A designed minibinder on translation initiation factor 1A, round by round

The chemical problem at this site is that it is greasy and charged at once. The target is translation initiation factor 1A from Candidatus Parvarchaeota, a protein that helps the small ribosomal subunit begin translation; the sequence used may be only one of its domains. Its F25 sits on a loop beside strand residues M22, L23, Y29, I37 and L39, which offer oily and aromatic surface. Close by are the positive charges of R27, K69 and K70, and the negative charge of E54. A binder must cover the oily part without leaving the charges unanswered. Every structure and every outcome here was computed, and no laboratory measurement of affinity supports them.

Target sequence: MTEVPMFRFPRNGEMLGYVTQMLGFGRMYVKCTDDKIRLCQVKGSFSRYLWINEGDIVLVKPWEIEHDKKADVLYKYRKNEWDSLRAKGYLKDNLLNGN

The starting binder was an 84-residue helical minibinder that met the target mainly through helices 2 and 4. Its F22, I14 and V45 packed against the target's F25, while its F25 lay against the target's L23 and Y29.

Starting design: SLEEFLQEMIANGIPEKDARDFVRFLAMLASYGLEREVRRLIRAVRDIMDAARRGASEDEMARLKAELSRAMDAAHDELARKQQ

Backbone model:
Amino acid sequence: MTEVPMFRFPRNGEMLGYVTQMLGFGRMYVKCTDDKIRLCQVKGSFSRYLWINEGDIVLVKPWEIEHDKKADVLYKYRKNEWDSLRAKGYLKDNLLNGN
Amino acid sequence: SLEEFLQEMIANGIPEKDARDFVRFLAMLASYGLEREVRRLIRAVRDIMDAARRGASEDEMARLKAELSRAMDAAHDELARKQQ
């Protein structure tokens, strides 16, 4: 089983999102930086869902089909990593404020 | 009741965090009057738990998990309409 990847910045097709609600079973609502709320699921085994919570910042990749509505969760950023995201301009306060 | 379903899921080996998150989601759907969606979601999870107890094939498990996914999609769509 694949572990959660190491810290990285968003690449082509990826973006950050704020977890607004956990739905169980590896699924969650995520407010993404393009202001769309997506139904997201975690790649990998079911057991890795246990450490994502509401209020976390995650890396997502929207699906090719239903691009505006669905995404895969690729990484969960720890709070000590948020400063790096801010310094590079990936994390804006409007994402955290729910606007 | 949703509390009884929570205990049912935990008793069937669903991790407690998943079960609690799911029940909170069901309660929120019910507060918007989405009882059909709630019933479909509960049934989908029960079918998975029953199949796991029977040692069902990988194909049957995949099919049941796909139904859970479809039920989640339907609930999401209905909830988004209610929140517009």
């Amino acid at each position: 089983m694949t572990e959660v990847p190491m810290f990285r910045f968003p690449r082509n097709g990826e973006m950050l999102g704020y977890v607004t609600q956990m739905l169980g079973f590896g699924r969650m609502y995520v407010k993404c930086t393009d202001d769309k709320i997506r139904l997201c699921q975690v790649k990998g085994s079911f057991s890795r869902y246990l450490w994502i919570n509401e209020g976390d910042i995650v890396l997502v990749k929207p699906w090719e089909i239903e691009h505006d509505k669905k995404a895969d969760v690729l990484y969960k950023y720890r709070k000590n990593e948020w400063d790096s995201l801010r310094a590079k301009g990936y994390l804006k306060d409007n994402l955290l404020n729910g606007n | 009741s949703l509390e009884e379903f929570l205990q049912e899921m935990i008793a069937n080996g669903i991790p407690e965090k998943d079960a609690r998150d799911f029940v909170r989601f069901l309660a929120m759907l019910a507060s918007y009057g989405l009882e059909r969606e709630v019933r479909r979601l509960i049934r989908a999870v029960r079918d998975i738990m029953d199949a796991a107890r029977r040692g069902a094939s990988e194909d049957e498990m995949a099919r049941l998990k796909a139904e859970l996914s479809r039920a989640m999609d339907a609930a999401h769509d209905e909830l988004a309409r209610k929140q517009q």

Round 1. The mutation was S69->D, on helix 4 of the binder. S69 had made a hydrogen bond to the target's R27. The mutant was a better predicted binder, and D69 was carried forward. In the model, D69 formed a salt bridge with R27. The likely reason is charge: an acid answers an arginine more fully than a neutral hydroxyl does. The binder's H76 lost its hydrogen bond to the target's Y29, evidently a tolerable price.

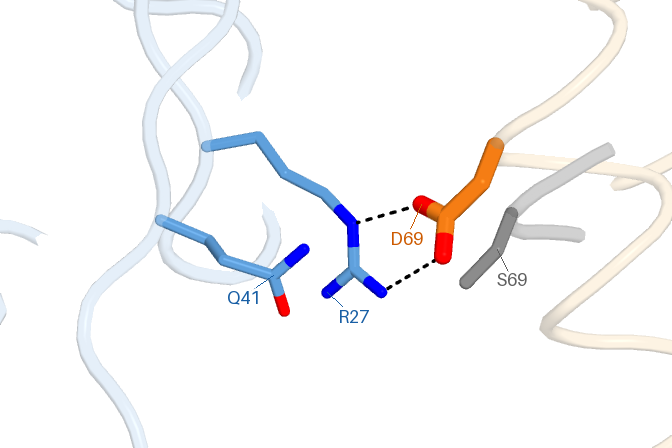
Close-up of S69->D, with the old side chain gray, the new one orange, and the target's R27 and Q41 blue. Only one of the repeated predictions is pictured each time, with dashes for its possible hydrogen bonds; the discussion ignores those that don't recur across predictions.

Round 2. Next came L68->A, one position earlier on helix 4. L68 had packed against the target's F25. The mutation was predicted to diminish binding by a large margin, so L68 stayed. A68 kept no lasting contact with the target, and the binder's M72 lost its packing on L23, although H76 regained its hydrogen bond to Y29. Alanine is probably too small to replace the oily surface that leucine gave.

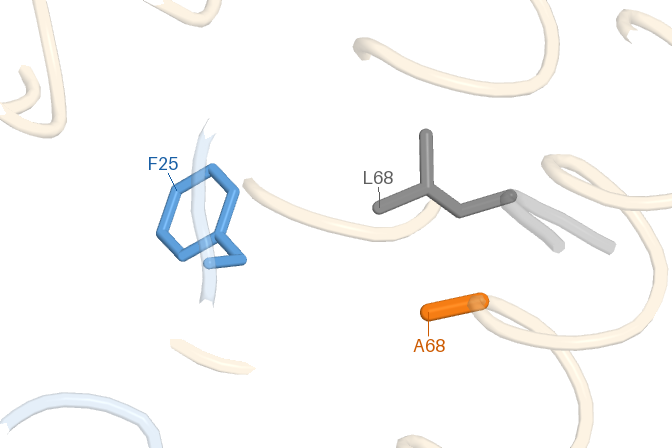
Close-up of L68->A, with the target's F25 drawn.

Round 3. K17->Y changed a residue on helix 2 of the binder. K17 had packed on the target's W51, and its side chain had hydrogen-bonded to the backbone of I52. The change was predicted to destabilize the complex severely, and K17 was kept. The model gave no trustworthy placement for the mutant, so its new contacts cannot be read. A plausible reading is that a bulky ring does not fit where a slim, flexible chain had been.

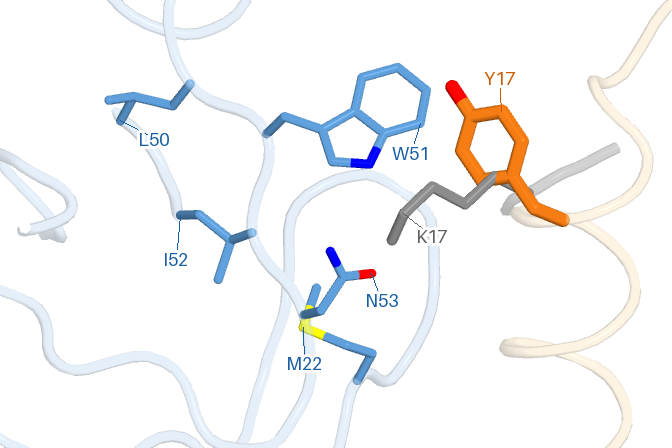
Close-up of K17->Y, with the target's M22, L50, W51, I52 and N53 drawn.

Round 4. M72->F was made on helix 4. M72 had packed on the target's L23, R27 and L39, and its backbone had hydrogen-bonded to Y29. The result was a predicted gain, and F72 joined D69 in the working design. F72 still packed on L23 and R27 but gave up L39 and the backbone hydrogen bond, while the binder's H76 again hydrogen-bonded to Y29 through its side chain. The contact list alone does not explain the gain; an aromatic ring may simply suit a place between a leucine and an arginine.

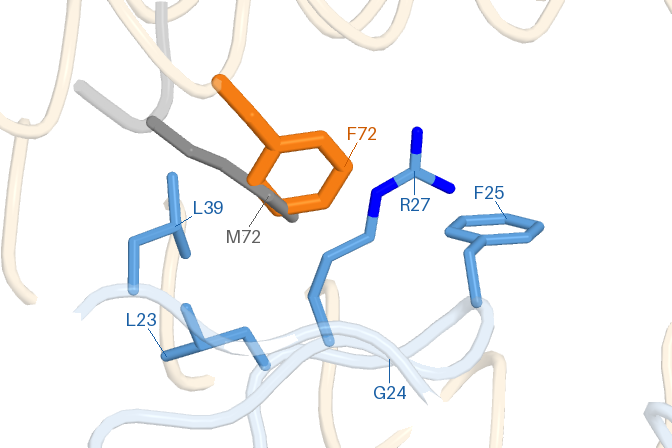
Close-up of M72->F, with the target's L23, G24, F25, R27 and L39 drawn.

Round 5. F25->M altered helix 2 of the binder. The binder's F25 had packed on the target's L23 and Y29. Predicted binding was essentially unchanged, and the working design kept F25. M25 held on to L23 but no longer reached Y29, and the binder's F72 lost its own contact with L23. Methionine is also oily, which may be why the swap cost so little.

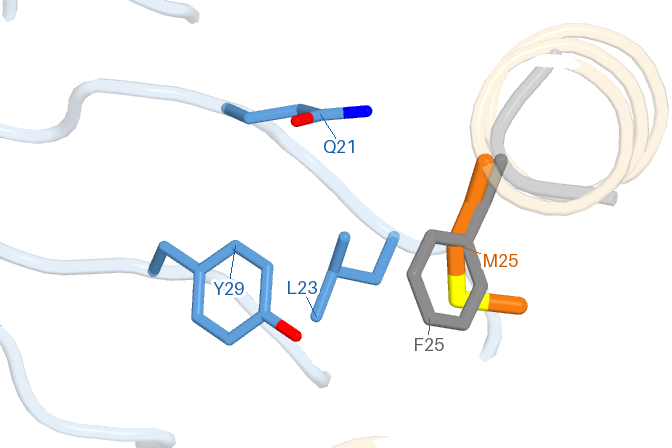
Close-up of F25->M, with the target's Q21, L23 and Y29 drawn.

Round 6. D18->N removed a negative charge from helix 2. D18 had packed on the target's G24, F25 and Y49, with hydrogen bonds to Y49 and to the backbone of F25. The mutant was predicted to bind about as well as the working design, which kept D18. N18 retained the hydrogen bond to the F25 backbone but lost Y49. Asparagine is still polar and can still hydrogen-bond, so the charge itself seems to matter little here.

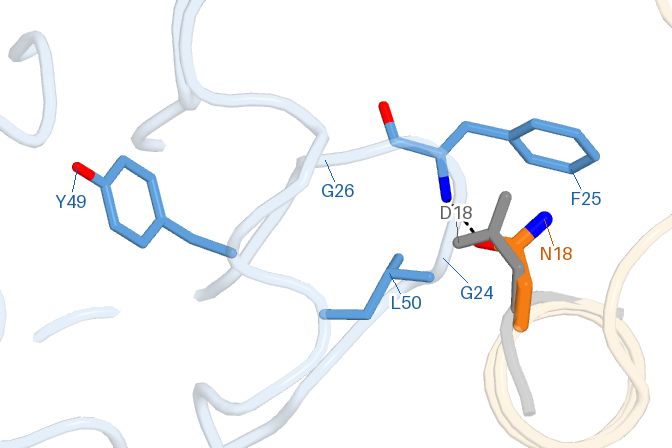
Close-up of D18->N, with the target's G24, F25, G26, Y49 and L50 drawn.

Round 7. D73->F, on helix 4, put an aromatic ring in place of an acid. D73 had formed a salt bridge with the target's K70, though it also lay near the like charge of E66. The model showed no real difference in binding, and D73 remained. F73 packed on L39, W63 and K70 instead. The new oily contacts may roughly have repaid the lost salt bridge.

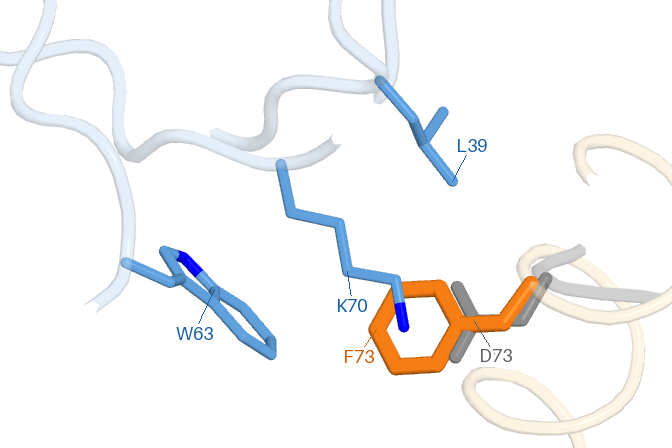
Close-up of D73->F, with the target's L39, W63 and K70 drawn.

Round 8. F25->Y returned to the helix 2 position tried in round 5. The binder's F25 was still packed on the target's L23 and Y29. This mutation was predicted to boost binding, and Y25 was carried forward alongside D69 and F72. Y25 kept both packing contacts and added a hydrogen bond to Y29, while H76 lost its own hydrogen bond to that residue. The likely advantage is tyrosine's hydroxyl, which adds a polar contact without giving up the ring.

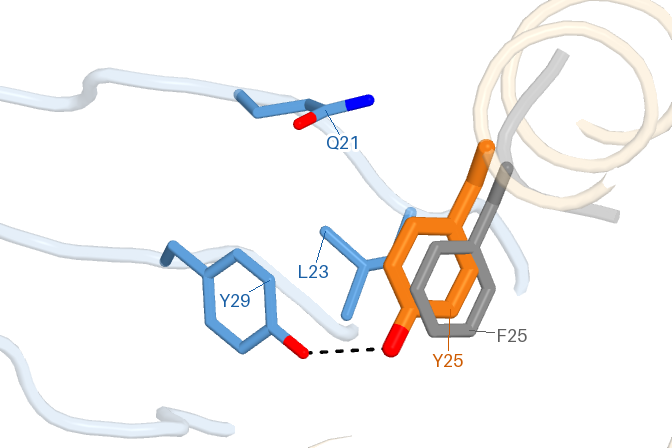
Close-up of F25->Y, with the target's Q21, L23 and Y29 drawn.

Round 9. F22->H was made on helix 2 of the binder, where F22 had packed on the target's F25. The mutant was a far poorer predicted binder, and F22 was retained. H22 still touched F25, hydrogen-bonded to its backbone and reached G24, but the binder as a whole shifted on the target. I14 lost its packing on F25, and D21 lost M22. Histidine keeps a ring but is more polar, which probably suits this oily contact badly.

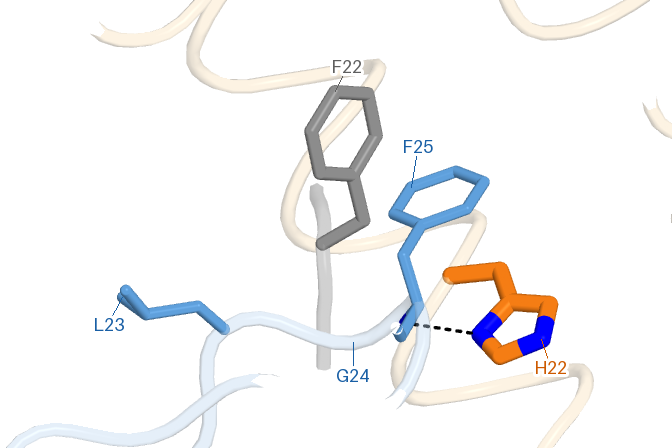
Close-up of F22->H, with the target's L23, G24 and F25 drawn.

Round 10. F22->S tested the same position with a small polar side chain; F22 again started out packed on the target's F25. A large predicted loss followed, and F22 stayed in place. S22 touched F25 and hydrogen-bonded to its backbone, yet I14 lost its packing there and D18 lost its hydrogen bond to the same backbone. As with histidine, a new hydrogen bond did not make up for the phenylalanine, probably because serine offers so little oily surface.

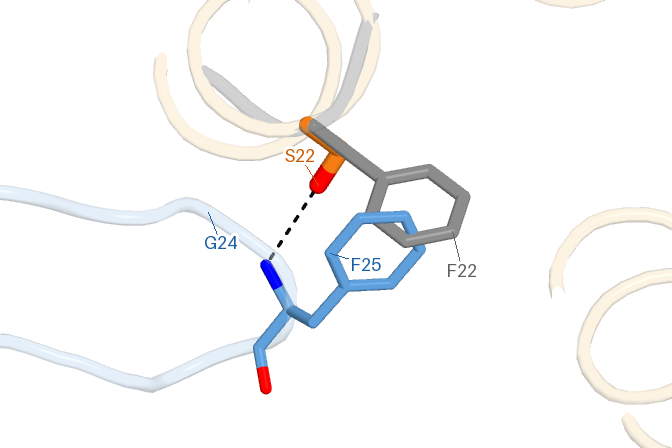
Close-up of F22->S, with the old binder laid onto the new pose and the target's G24 and F25 drawn.

Round 11. D69->E lengthened the acid introduced in round 1. D69 had been holding a salt bridge with the target's R27. Predicted binding barely moved, and the working design kept D69. E69 made the same salt bridge. The two side chains carry the same charge, which is probably what counts here.

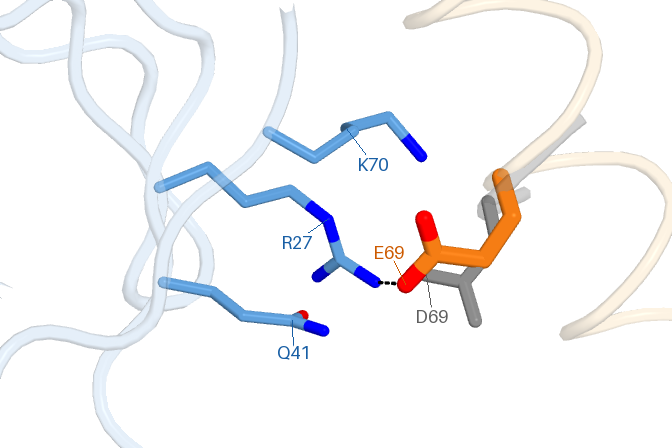
Close-up of D69->E, with the target's R27, Q41 and K70 drawn.

Round 12. L79->W enlarged a side chain on helix 4 that had packed on the target's Y29. The complex was predicted to be neither more nor less stable, and L79 remained. W79 kept Y29 and added packing on I37. Both residues are oily, and the extra contact brought no visible benefit.

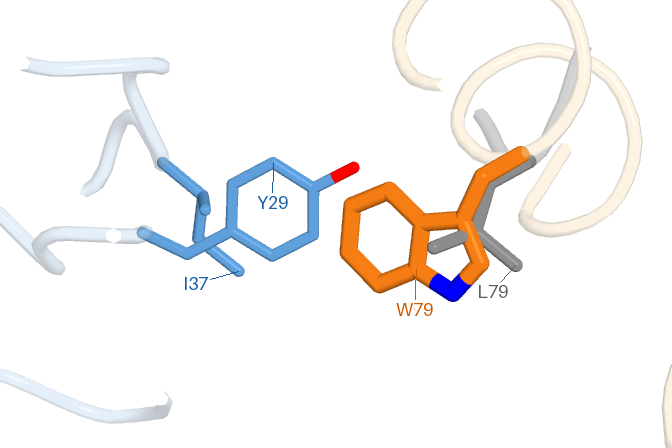
Close-up of L79->W, with the target's Y29 and I37 drawn.

Round 13. K65->T was also on helix 4, at a residue with no lasting contact with the target. The model again predicted no meaningful change, and K65 was kept. T65 only grazed R27. A position that contributes little contact before or after a mutation probably has little influence on binding.

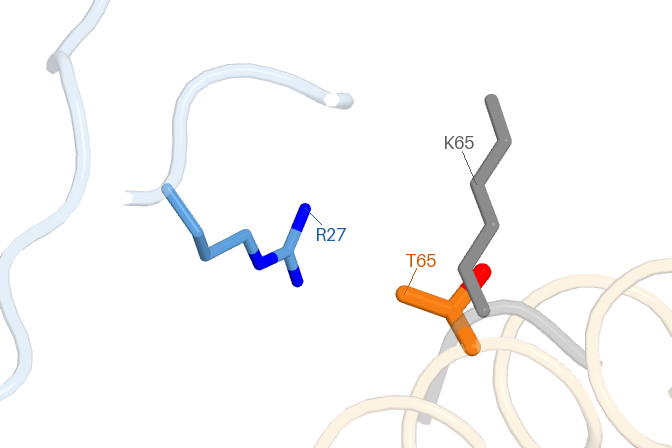
Close-up of K65->T, with the target's R27 drawn.

Round 14. K17->Q revisited the position from round 3. K17 now packed on the target's L50 and hydrogen-bonded to the backbone of I52. The mutant was predicted to match the working design, which kept K17. Q17 made no lasting contact with the target, so the lysine's contacts appear dispensable. That makes the tyrosine's bulk a likelier cause of the loss in round 3 than the absence of lysine.

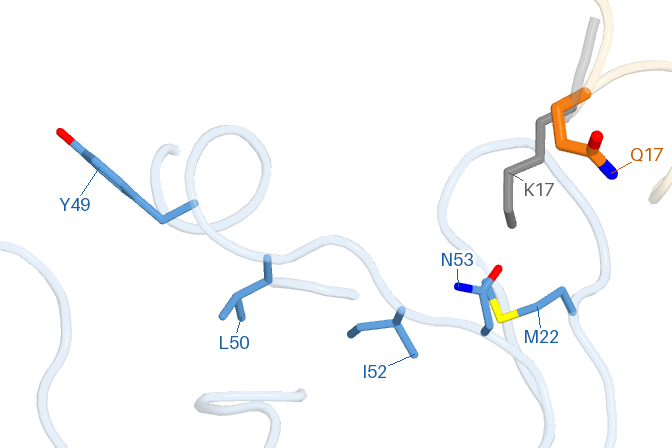
Close-up of K17->Q, with the target's M22, Y49, L50, I52 and N53 drawn.

Round 15. D21->V replaced an acid on helix 2 that had packed on the target's M22. The mutant was a poorer predicted binder, and D21 stayed. V21 made only glancing contact with M22, L23 and G24, and K17 lost its hydrogen bond to the I52 backbone. That last loss had cost nothing in round 14, so it is unlikely to be the cause. The contacts do not settle the matter, though the loss of a polar, charged side chain may play a part.

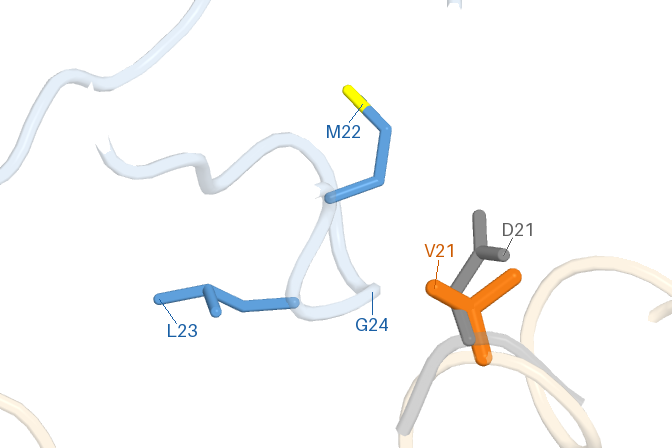
Close-up of D21->V, with the target's M22, L23 and G24 drawn.

Round 16. R24->K exchanged one positive side chain for another on helix 2. In the working design, R24 only brushed the target's Q21 and E54. Predicted binding held steady, and R24 was kept. K24 formed a salt bridge with E54. Either residue places a positive charge near this acid, and the firmer contact did not register as a gain.

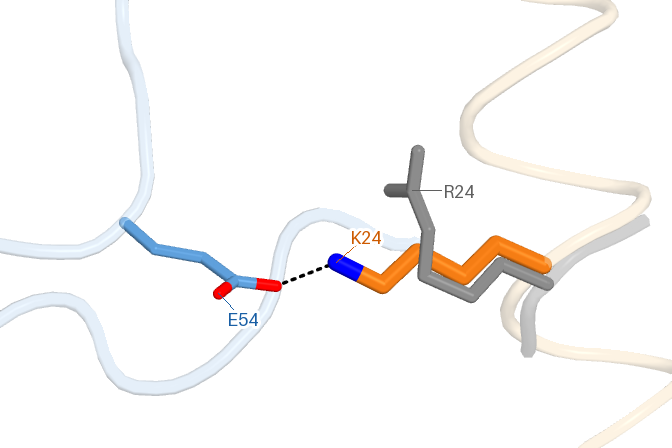
Close-up of R24->K, with the target's E54 drawn.

The best design overall was therefore the one reached in round 8, carrying S69->D/M72->F/F25->Y. It was predicted to bind far better than the starting design, and its modelled interface was well defined.

Best design: SLEEFLQEMIANGIPEKDARDFVRYLAMLASYGLEREVRRLIRAVRDIMDAARRGASEDEMARLKAELDRAFDAAHDELARKQQ

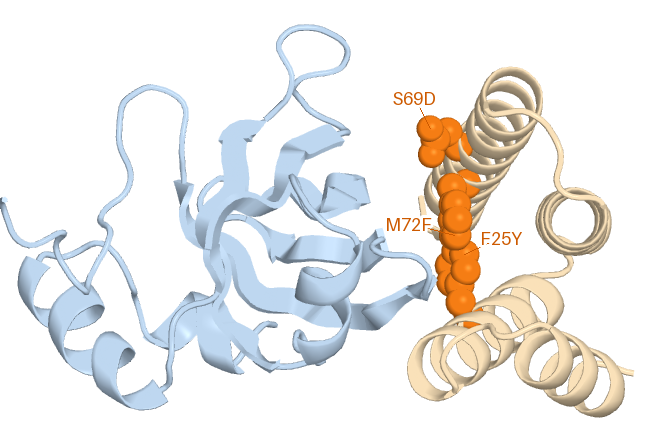
The whole final complex, with the target pale blue, the binder pale orange, and the side chains that differ from the start shown as orange spheres.

What this target wants, as far as the predictions go, is an oily core with well-placed charge at its edge. The core centers on the target's F25, and the predictions favor phenylalanine at binder position 22 and leucine at 68. Histidine or serine at 22, and alanine at 68, were each expected to cost a great deal. Beside that core, position 25 favors an aromatic ring with a hydroxyl, facing the target's L23 and Y29; phenylalanine and methionine were rated alike and lower. Position 72 favors phenylalanine over methionine, next to L23 and R27.

At the edge, position 69 wants an acid opposite the target's R27. Aspartate and glutamate served equally, and aspartate was preferred to serine. Position 21 favors aspartate over valine, for reasons that remain unclear. Position 17 accepts lysine or glutamine, but tyrosine there is best avoided.

Other positions looked forgiving of the changes tried: asparagine at 18, lysine at 24, threonine at 65, phenylalanine at 73 and tryptophan at 79. I14, V45 and H76 also touch the target in the model, but they were never varied, so their importance is open. The broader lesson is to protect the oily contacts first, then match charge with charge, and not to assume that an added contact means tighter predicted binding.